Biochemist: The target is DNA topoisomerase IV from Cytophagales, possibly just one domain: MLYLLSLILIGYTSFSTNTCQSIKSGTFKTVSHIEGAAPITTIIERVGDIQYERSEQLGAAYKFKVEWINDCTYTLTWLETIKDENNFGYPEEMVLTIEVLEVNADYYIQSASSNLFDDKIEGRVEIIK

The starting minibinder is: MKKKIYFELDLGSPMVFFVVIKILGELSEDDEDEAVEKLKNLDNDSYKELYLAVKKQFEKKKKKQQ

Structure prediction before any mutation:
Amino acid sequence: MLYLLSLILIGYTSFSTNTCQSIKSGTFKTVSHIEGAAPITTIIERVGDIQYERSEQLGAAYKFKVEWINDCTYTLTWLETIKDENNFGYPEEMVLTIEVLEVNADYYIQSASSNLFDDKIEGRVEIIK
Amino acid sequence: MKKKIYFELDLGSPMVFFVVIKILGELSEDDEDEAVEKLKNLDNDSYKELYLAVKKQFEKKKKKQQ
């Protein structure tokens, strides 16, 4: 008796050991939850070494530089303020470090920190498309 | 949402993270009058709500550190 399915299995056993690769570019949505405030939705578009993020609720939109330090960790630095209707401002010296902790089909989990504050804050990011 | 001892936050947004860190920095300077006046001058309810929520979490954290 012959088991002749191993050829296809080899081609499909290349399961990604680097699931963070799937979110290095794309369109994402996150809803920030802080007890006591209405949730804030932002749209994120990551293309190459550029990330755009916008929020209608905050009246703001920014362009960031993306630098991947390793397969699952990247930094964000400010490149341009596209919109800031409330003149809140953005600290141009801030560098965010984003560590991707888990990637699923519909979302990923991250841990964020900055060079200006060492506490880490976790967040969920929805994968669109 | 995962619960943390000090902050009950779910922040997947770099943009919102910036706002939260800026608010925490101002609160840590021990001049709440100046921080409140700054945010009261913003014409946006979402920024004001963020400030109040973060302040509540900040005050809760200070009590637990005693």

Structural biologist: All structures and binding effects here are computed estimates, untested by experiment.

Biochemist: True or false: the binder mutation Met15Ile would outperform the starting design.

Structural biologist: True, it is predicted to bind better and becomes the baseline. At the start of the first helix, isoleucine keeps methionine's backbone hydrogen bond to the target's Glu53 and its packing against Glu53, Arg54, Ala60 and Tyr62, but no longer reaches Ser55 or Leu58. A shorter, stiffer side chain may fit more economically.

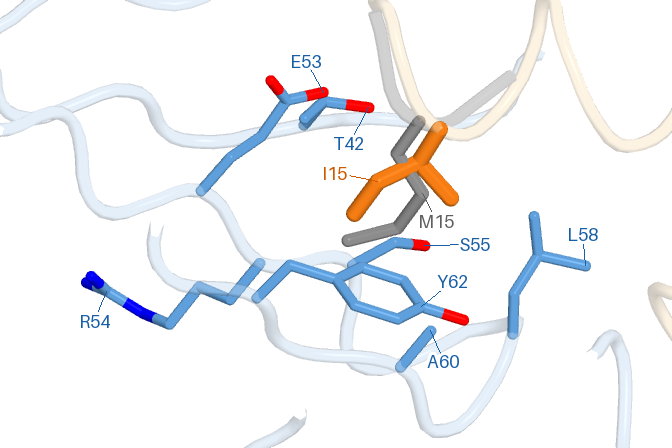
Met15Ile near the target's Glu53, Arg54, Ala60 and Tyr62, with the old side chain gray, the new one orange and target residues blue. Throughout, dashed lines are the polar contacts of just the one model drawn; the text goes by what most predictions agree on, which may be fewer bonds.

Biochemist: Does combining Lys2Met, Phe18Lys, Tyr47His and Leu50Ile loosen the hold?

Structural biologist: Yes, the predicted hold is far weaker. In the first helix, Phe18 covers the target's Phe88, Gly89, Tyr90 and Pro91, whereas lysine meets only Tyr90 and Met94. His47 loses the target's Asn86, Ile50 trades Ile34 for Phe88, and position 2 stays unengaged. Putting charge on a hydrophobic patch may hurt, but no mutation is isolated.

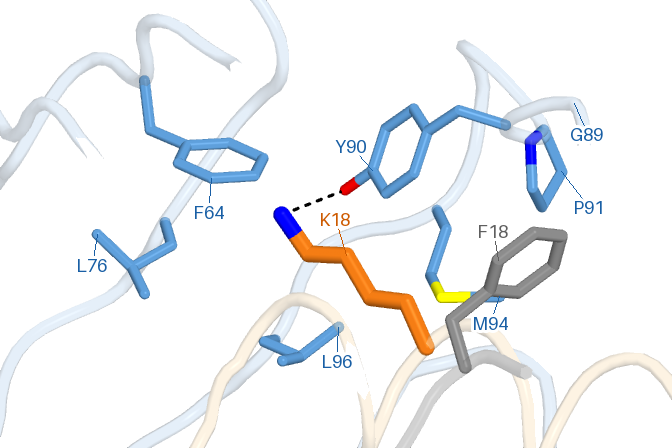
Phe18Lys beside the target's Tyr90, Pro91 and Met94.

Biochemist: Predict the consequence of Tyr47Phe for target engagement.

Structural biologist: Probably much weaker engagement. In the third helix, the ring still lies against the target's Phe88 but exchanges Asn86 for Leu58. Only a hydroxyl is removed, which suggests this edge of the site favors a polar tip, although the baseline shows no hydrogen bond from it.

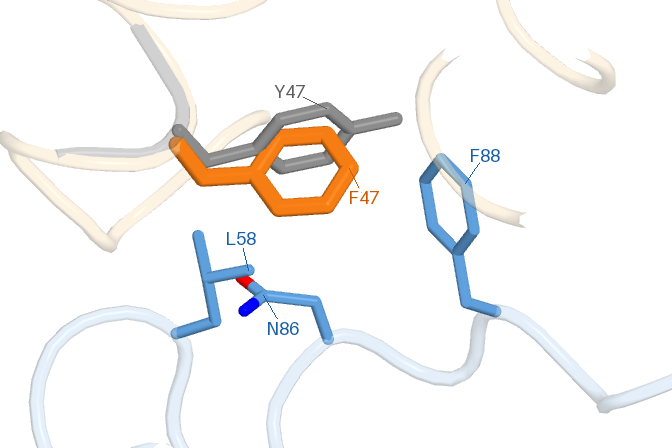
Tyr47Phe among the target's Leu58, Asn86 and Phe88.

Biochemist: True or false: Lys22Ala would beat the baseline.

Structural biologist: False, it is expected to underperform. Both side chains touch the target's Phe88 from the first helix. Lysine's long chain may cover that ring better, though the contacts don't settle it.

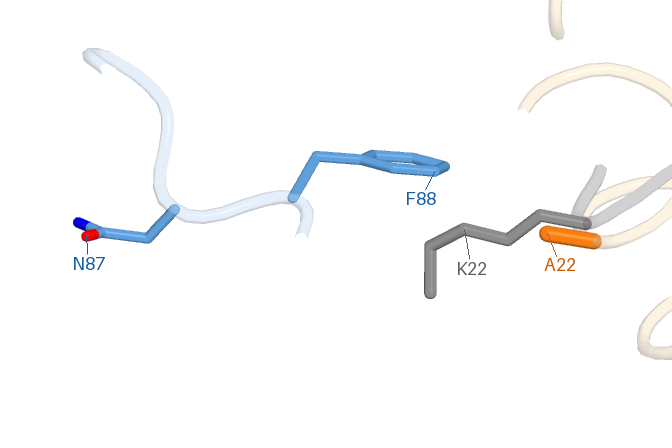
Lys22Ala near the target's Asn87 and Phe88.

Biochemist: Does Pro14Ala reduce the binder's grip?

Structural biologist: No, the modeled grip becomes firmer, and this is the new baseline. Proline packs against the target's Glu53, Phe64, Leu76 and Leu96. Alanine retains only the Phe64 packing but gains a backbone hydrogen bond to Glu53. Unlike proline, it has an amide hydrogen to donate, which plausibly helps anchor the helix's start.

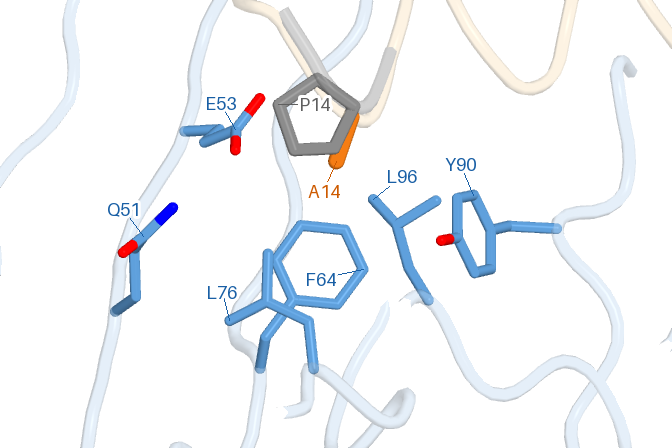
Pro14Ala with the target's Glu53, Phe64, Leu76 and Leu96.

Biochemist: What follows from Ile5Ala, Gly12Glu, Phe18Ala and Glu49Ala together?

Structural biologist: Weaker predicted engagement. Glu12, in the opening loop, gains hydrogen bonds to the target's Ser32 and Gln110, where glycine only grazes the surface. But positions 5 and 49 lose hydrogen bonds to the target's Asp119 and Ala38, and Ala18 keeps only Tyr90 and Pro91. The binder's Asp10 also loses its bonds to His33 and Arg124. The blame can't be divided.

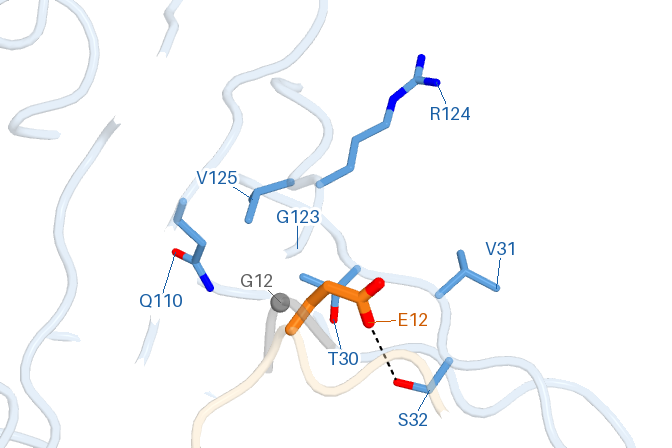
Gly12Glu near the target's Thr30, Ser32, Gln110 and Arg124.

Biochemist: True or false: Leu9Asp, Phe17Ile, Leu50Ile and Lys61Tyr would jointly outperform the baseline.

Structural biologist: True in the predictions, so they all carry forward. Asp9 gives up leucine's contact with the target's Ile121 but meets His33 and hydrogen-bonds to Glu35's backbone. Ile17 keeps Ile121 and reaches Phe117, leaving phenylalanine's other partners, including Met94 and Leu96. Ile50 adds the target's Leu58 to Ile34 and Ile40, while position 61 makes no stable contact. The binder's Lys2 also settles against the target. No single mutation can take the credit.

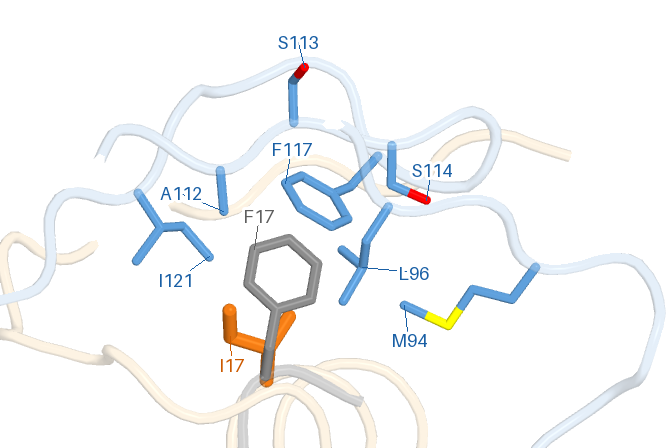
Phe17Ile among the target's Met94, Leu96, Phe117 and Ile121.

Biochemist: Does Phe18Leu weaken the hold?

Structural biologist: Yes, the computed hold drops sharply. Leucine keeps the target's Tyr90, Pro91 and Met94 but misses Phe88 and Gly89, and the binder's Ile17 loses its packing too. Hydrophobicity alone seems insufficient where a broad, flat ring can span the loop.

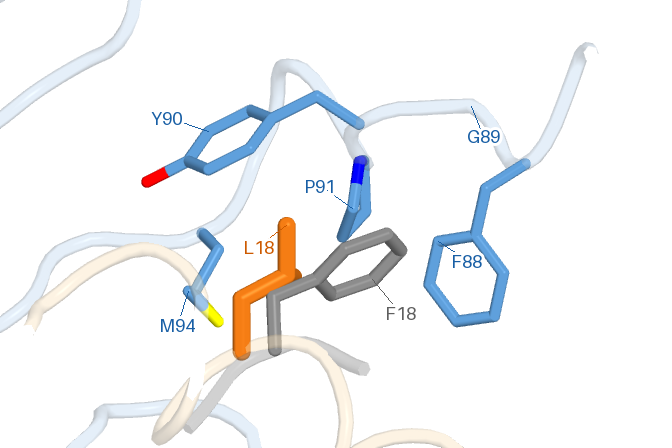
Phe18Leu against the target's Phe88, Gly89, Tyr90, Pro91 and Met94.

Biochemist: Predict the effect of Lys3Ile.

Structural biologist: Probably far weaker engagement. Lys3 pairs backbone to backbone with the target's Asp118, whereas isoleucine merely brushes Phe117 and Asp119. The binder's Lys2 also loses some packing. A positive side chain may help seat this tail along the acidic loop.

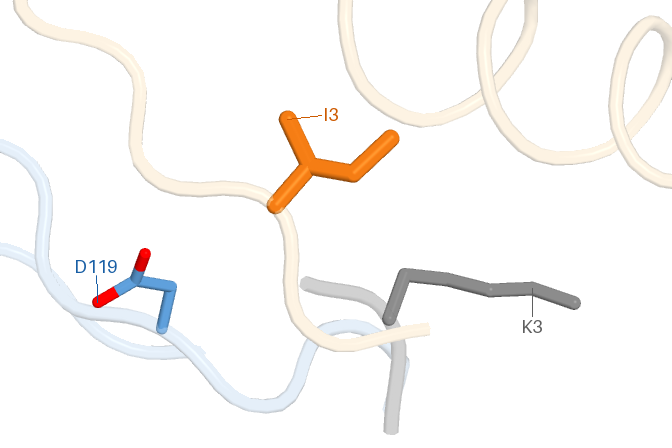
Lys3Ile near the target's Asp119, with the old binder overlaid on the new pose.

Biochemist: True or false: Val54Leu would improve on the baseline.

Structural biologist: False, it is predicted to bind less well. Valine makes no lasting contact from the third helix, while leucine reaches the target's Ile34. However, the binder's Asp9 loses His33 and its Ile50 loses Leu58, so the extra bulk may disturb its neighbors.

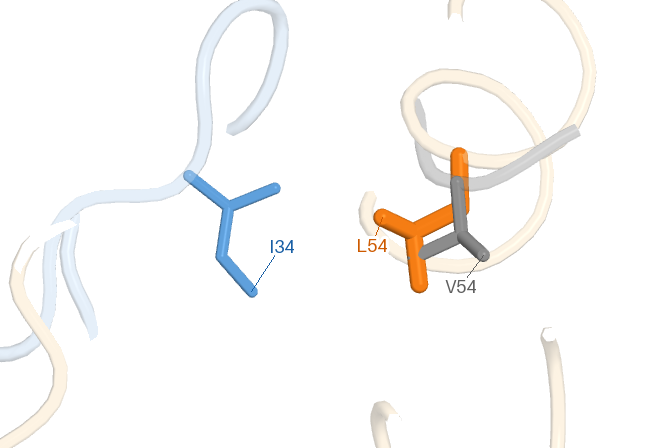
Val54Leu beside the target's Ile34.

Biochemist: Do Lys2Arg, Asp9Glu, Lys22Leu and Ser46Asn together reduce the grip?

Structural biologist: Yes, the modeled grip is reduced. Arg2 forms a salt bridge with the target's Asp118 but abandons Asn115, Leu116 and Phe117. Glu9 keeps Ile34 but loses His33 and the Glu35 bond. Leu22 still touches the target's Phe88, and Asn46 adds a hydrogen bond to Gln57. The new polar bonds apparently don't offset the losses, though individual effects are unresolved.

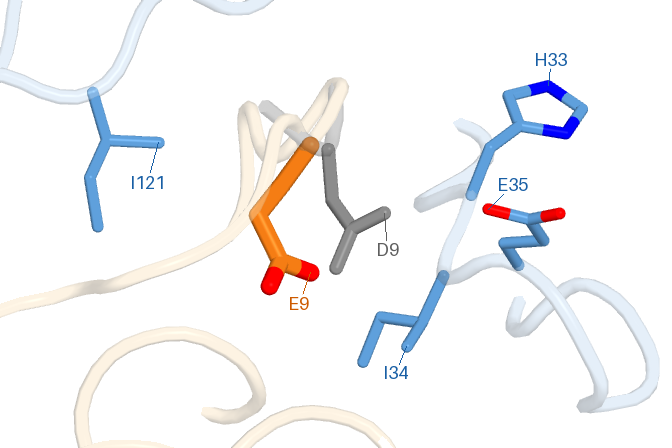
Asp9Glu near the target's His33, Ile34 and Glu35.

Biochemist: What should we expect from Lys4Asn, Ala14Lys, Ile15Met and Ser46Thr?

Structural biologist: Much weaker predicted engagement. Lys14 hydrogen-bonds to the target's Tyr74 and Gln110, but lies among Leu76, Leu96 and Ile98, near the like-charged Arg46. Met15 regains the target's Ser55 and Leu58, Thr46 adds Ile40 and Leu58, and position 4 remains marginal. The poorly accommodated charge is a suspect, but so is undoing Met15Ile.

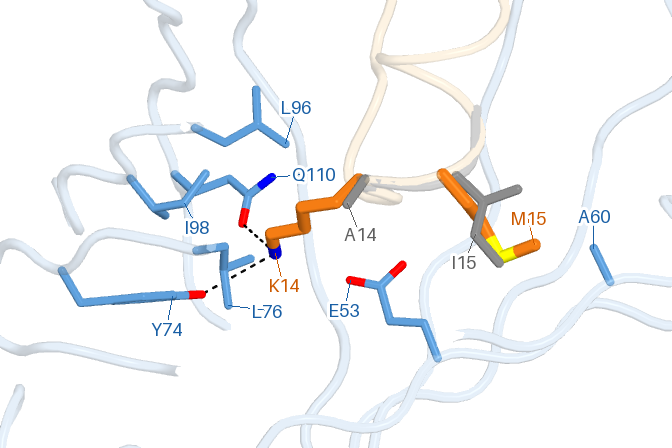
Ile15Met and Ala14Lys with the target's Glu53, Tyr74, Leu76, Leu96 and Gln110.

Biochemist: True or false: Ser46Ala would outperform the baseline.

Structural biologist: False, they are predicted to roughly tie, so the baseline stays. Either residue rests on the target's Gln57 from the third helix, suggesting the hydroxyl is dispensable.

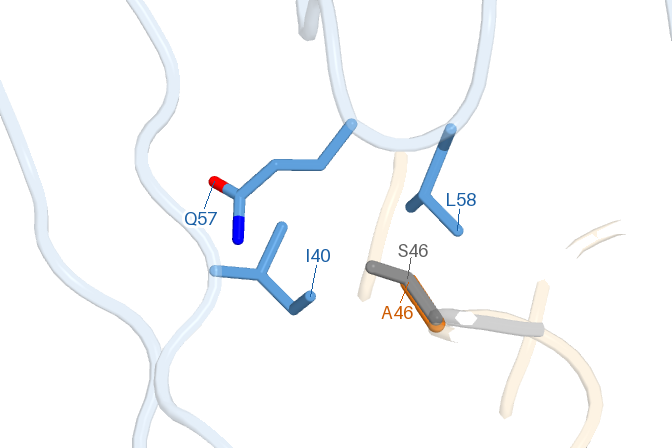
Ser46Ala near the target's Ile40, Gln57 and Leu58.

Biochemist: Does Met1Pro loosen the hold?

Structural biologist: No, the computed hold is about the same. The terminal methionine only skims the target's Leu116, so little is lost when proline makes no stable contact.

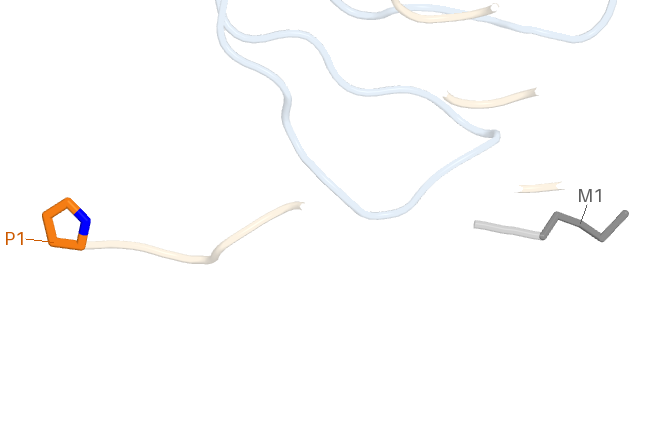
Met1Pro, with the old binder overlaid on the new pose and no target residue close enough to draw.

Biochemist: Predict the consequence of Lys55Met.

Structural biologist: Probably no real change in engagement. Neither side chain holds a contact with the target from this third-helix position.

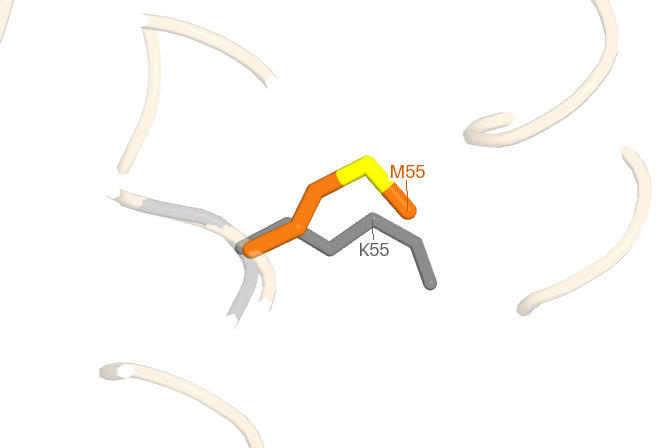
Lys55Met, with no target residue close enough to draw.

Biochemist: True or false: Ile5Asp would beat the baseline.

Structural biologist: False, the predictions are about level. Isoleucine's packing on the target's Phe117 and backbone bond to Asp119 both vanish, along with packing by the binder's Lys2. The contacts don't explain why this costs so little.

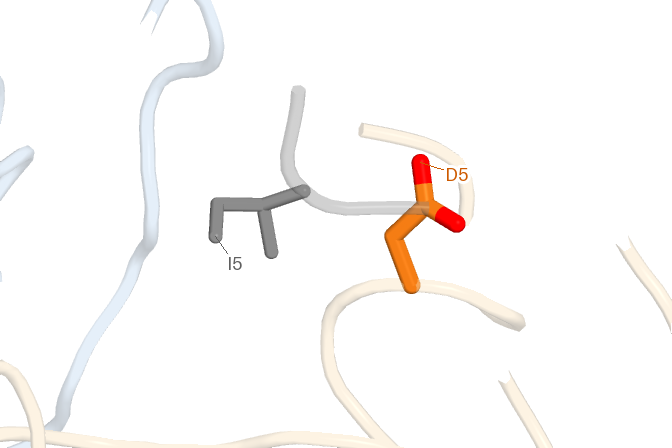
Ile5Asp, with the old binder overlaid on the new pose and no target residue close enough to draw.

Biochemist: Does Asn44Lys reduce the grip?

Structural biologist: Yes, the predicted grip is greatly reduced. In the loop before the third helix, asparagine hydrogen-bonds to the backbone of the target's Gln57 and touches Asn86. Lysine trades these for a salt bridge with Glu85, while the binder's Ser46 loses Gln57. The short amide probably positions this region as a flexible charge cannot.

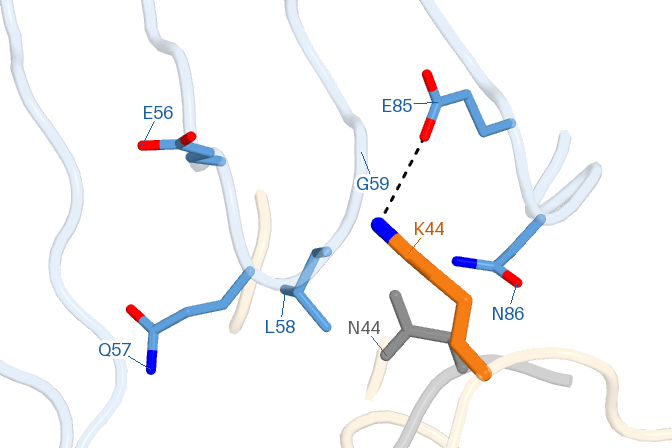
Asn44Lys among the target's Gln57, Glu85 and Asn86.

Biochemist: Which design is best overall?

Structural biologist: The one carrying Leu9Asp, Pro14Ala, Met15Ile, Phe17Ile, Leu50Ile and Lys61Tyr. It has a confidently modeled interface and is predicted to bind far better than the start.

Its sequence is: MKKKIYFEDDLGSAIVIFVVIKILGELSEDDEDEAVEKLKNLDNDSYKEIYLAVKKQFEKYKKKQQ

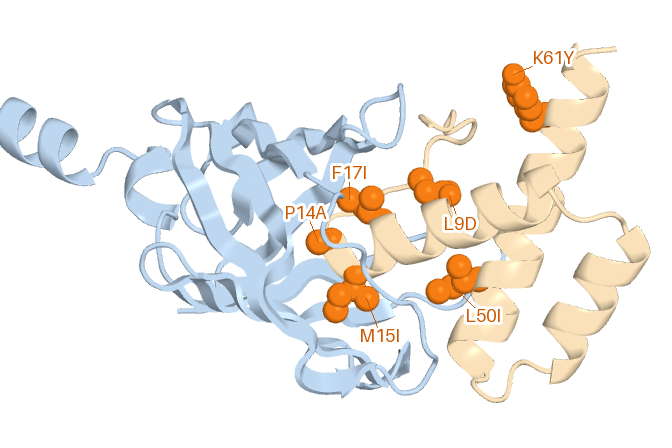
The final complex, with the target pale blue, the binder pale orange and side chains that differ from the start as orange spheres.

Biochemist: So what does this target want from a binder?

Structural biologist: The predictions favor alanine at binder position 14 and isoleucine at 15, both bonding through their backbones to the target's Glu53. Around the target's Phe88, they favor aromatic Phe18, Tyr47 with its hydroxyl, and Lys22 over alanine. Asn44 suits the target's Gln57, and Lys3 its Asp118 loop. Binder residues 9 to 11 supply further hydrogen bonds, although Asp9, like hydrophobic Ile17 and Ile50, is supported only as part of a group.

Binder positions 1, 5, 46 and 55 tolerate at least some substitution. The models argue against shrinking Phe18, enlarging Val54, making position 3 hydrophobic, lysine at 44 and, less certainly, lysine at 14 or 18.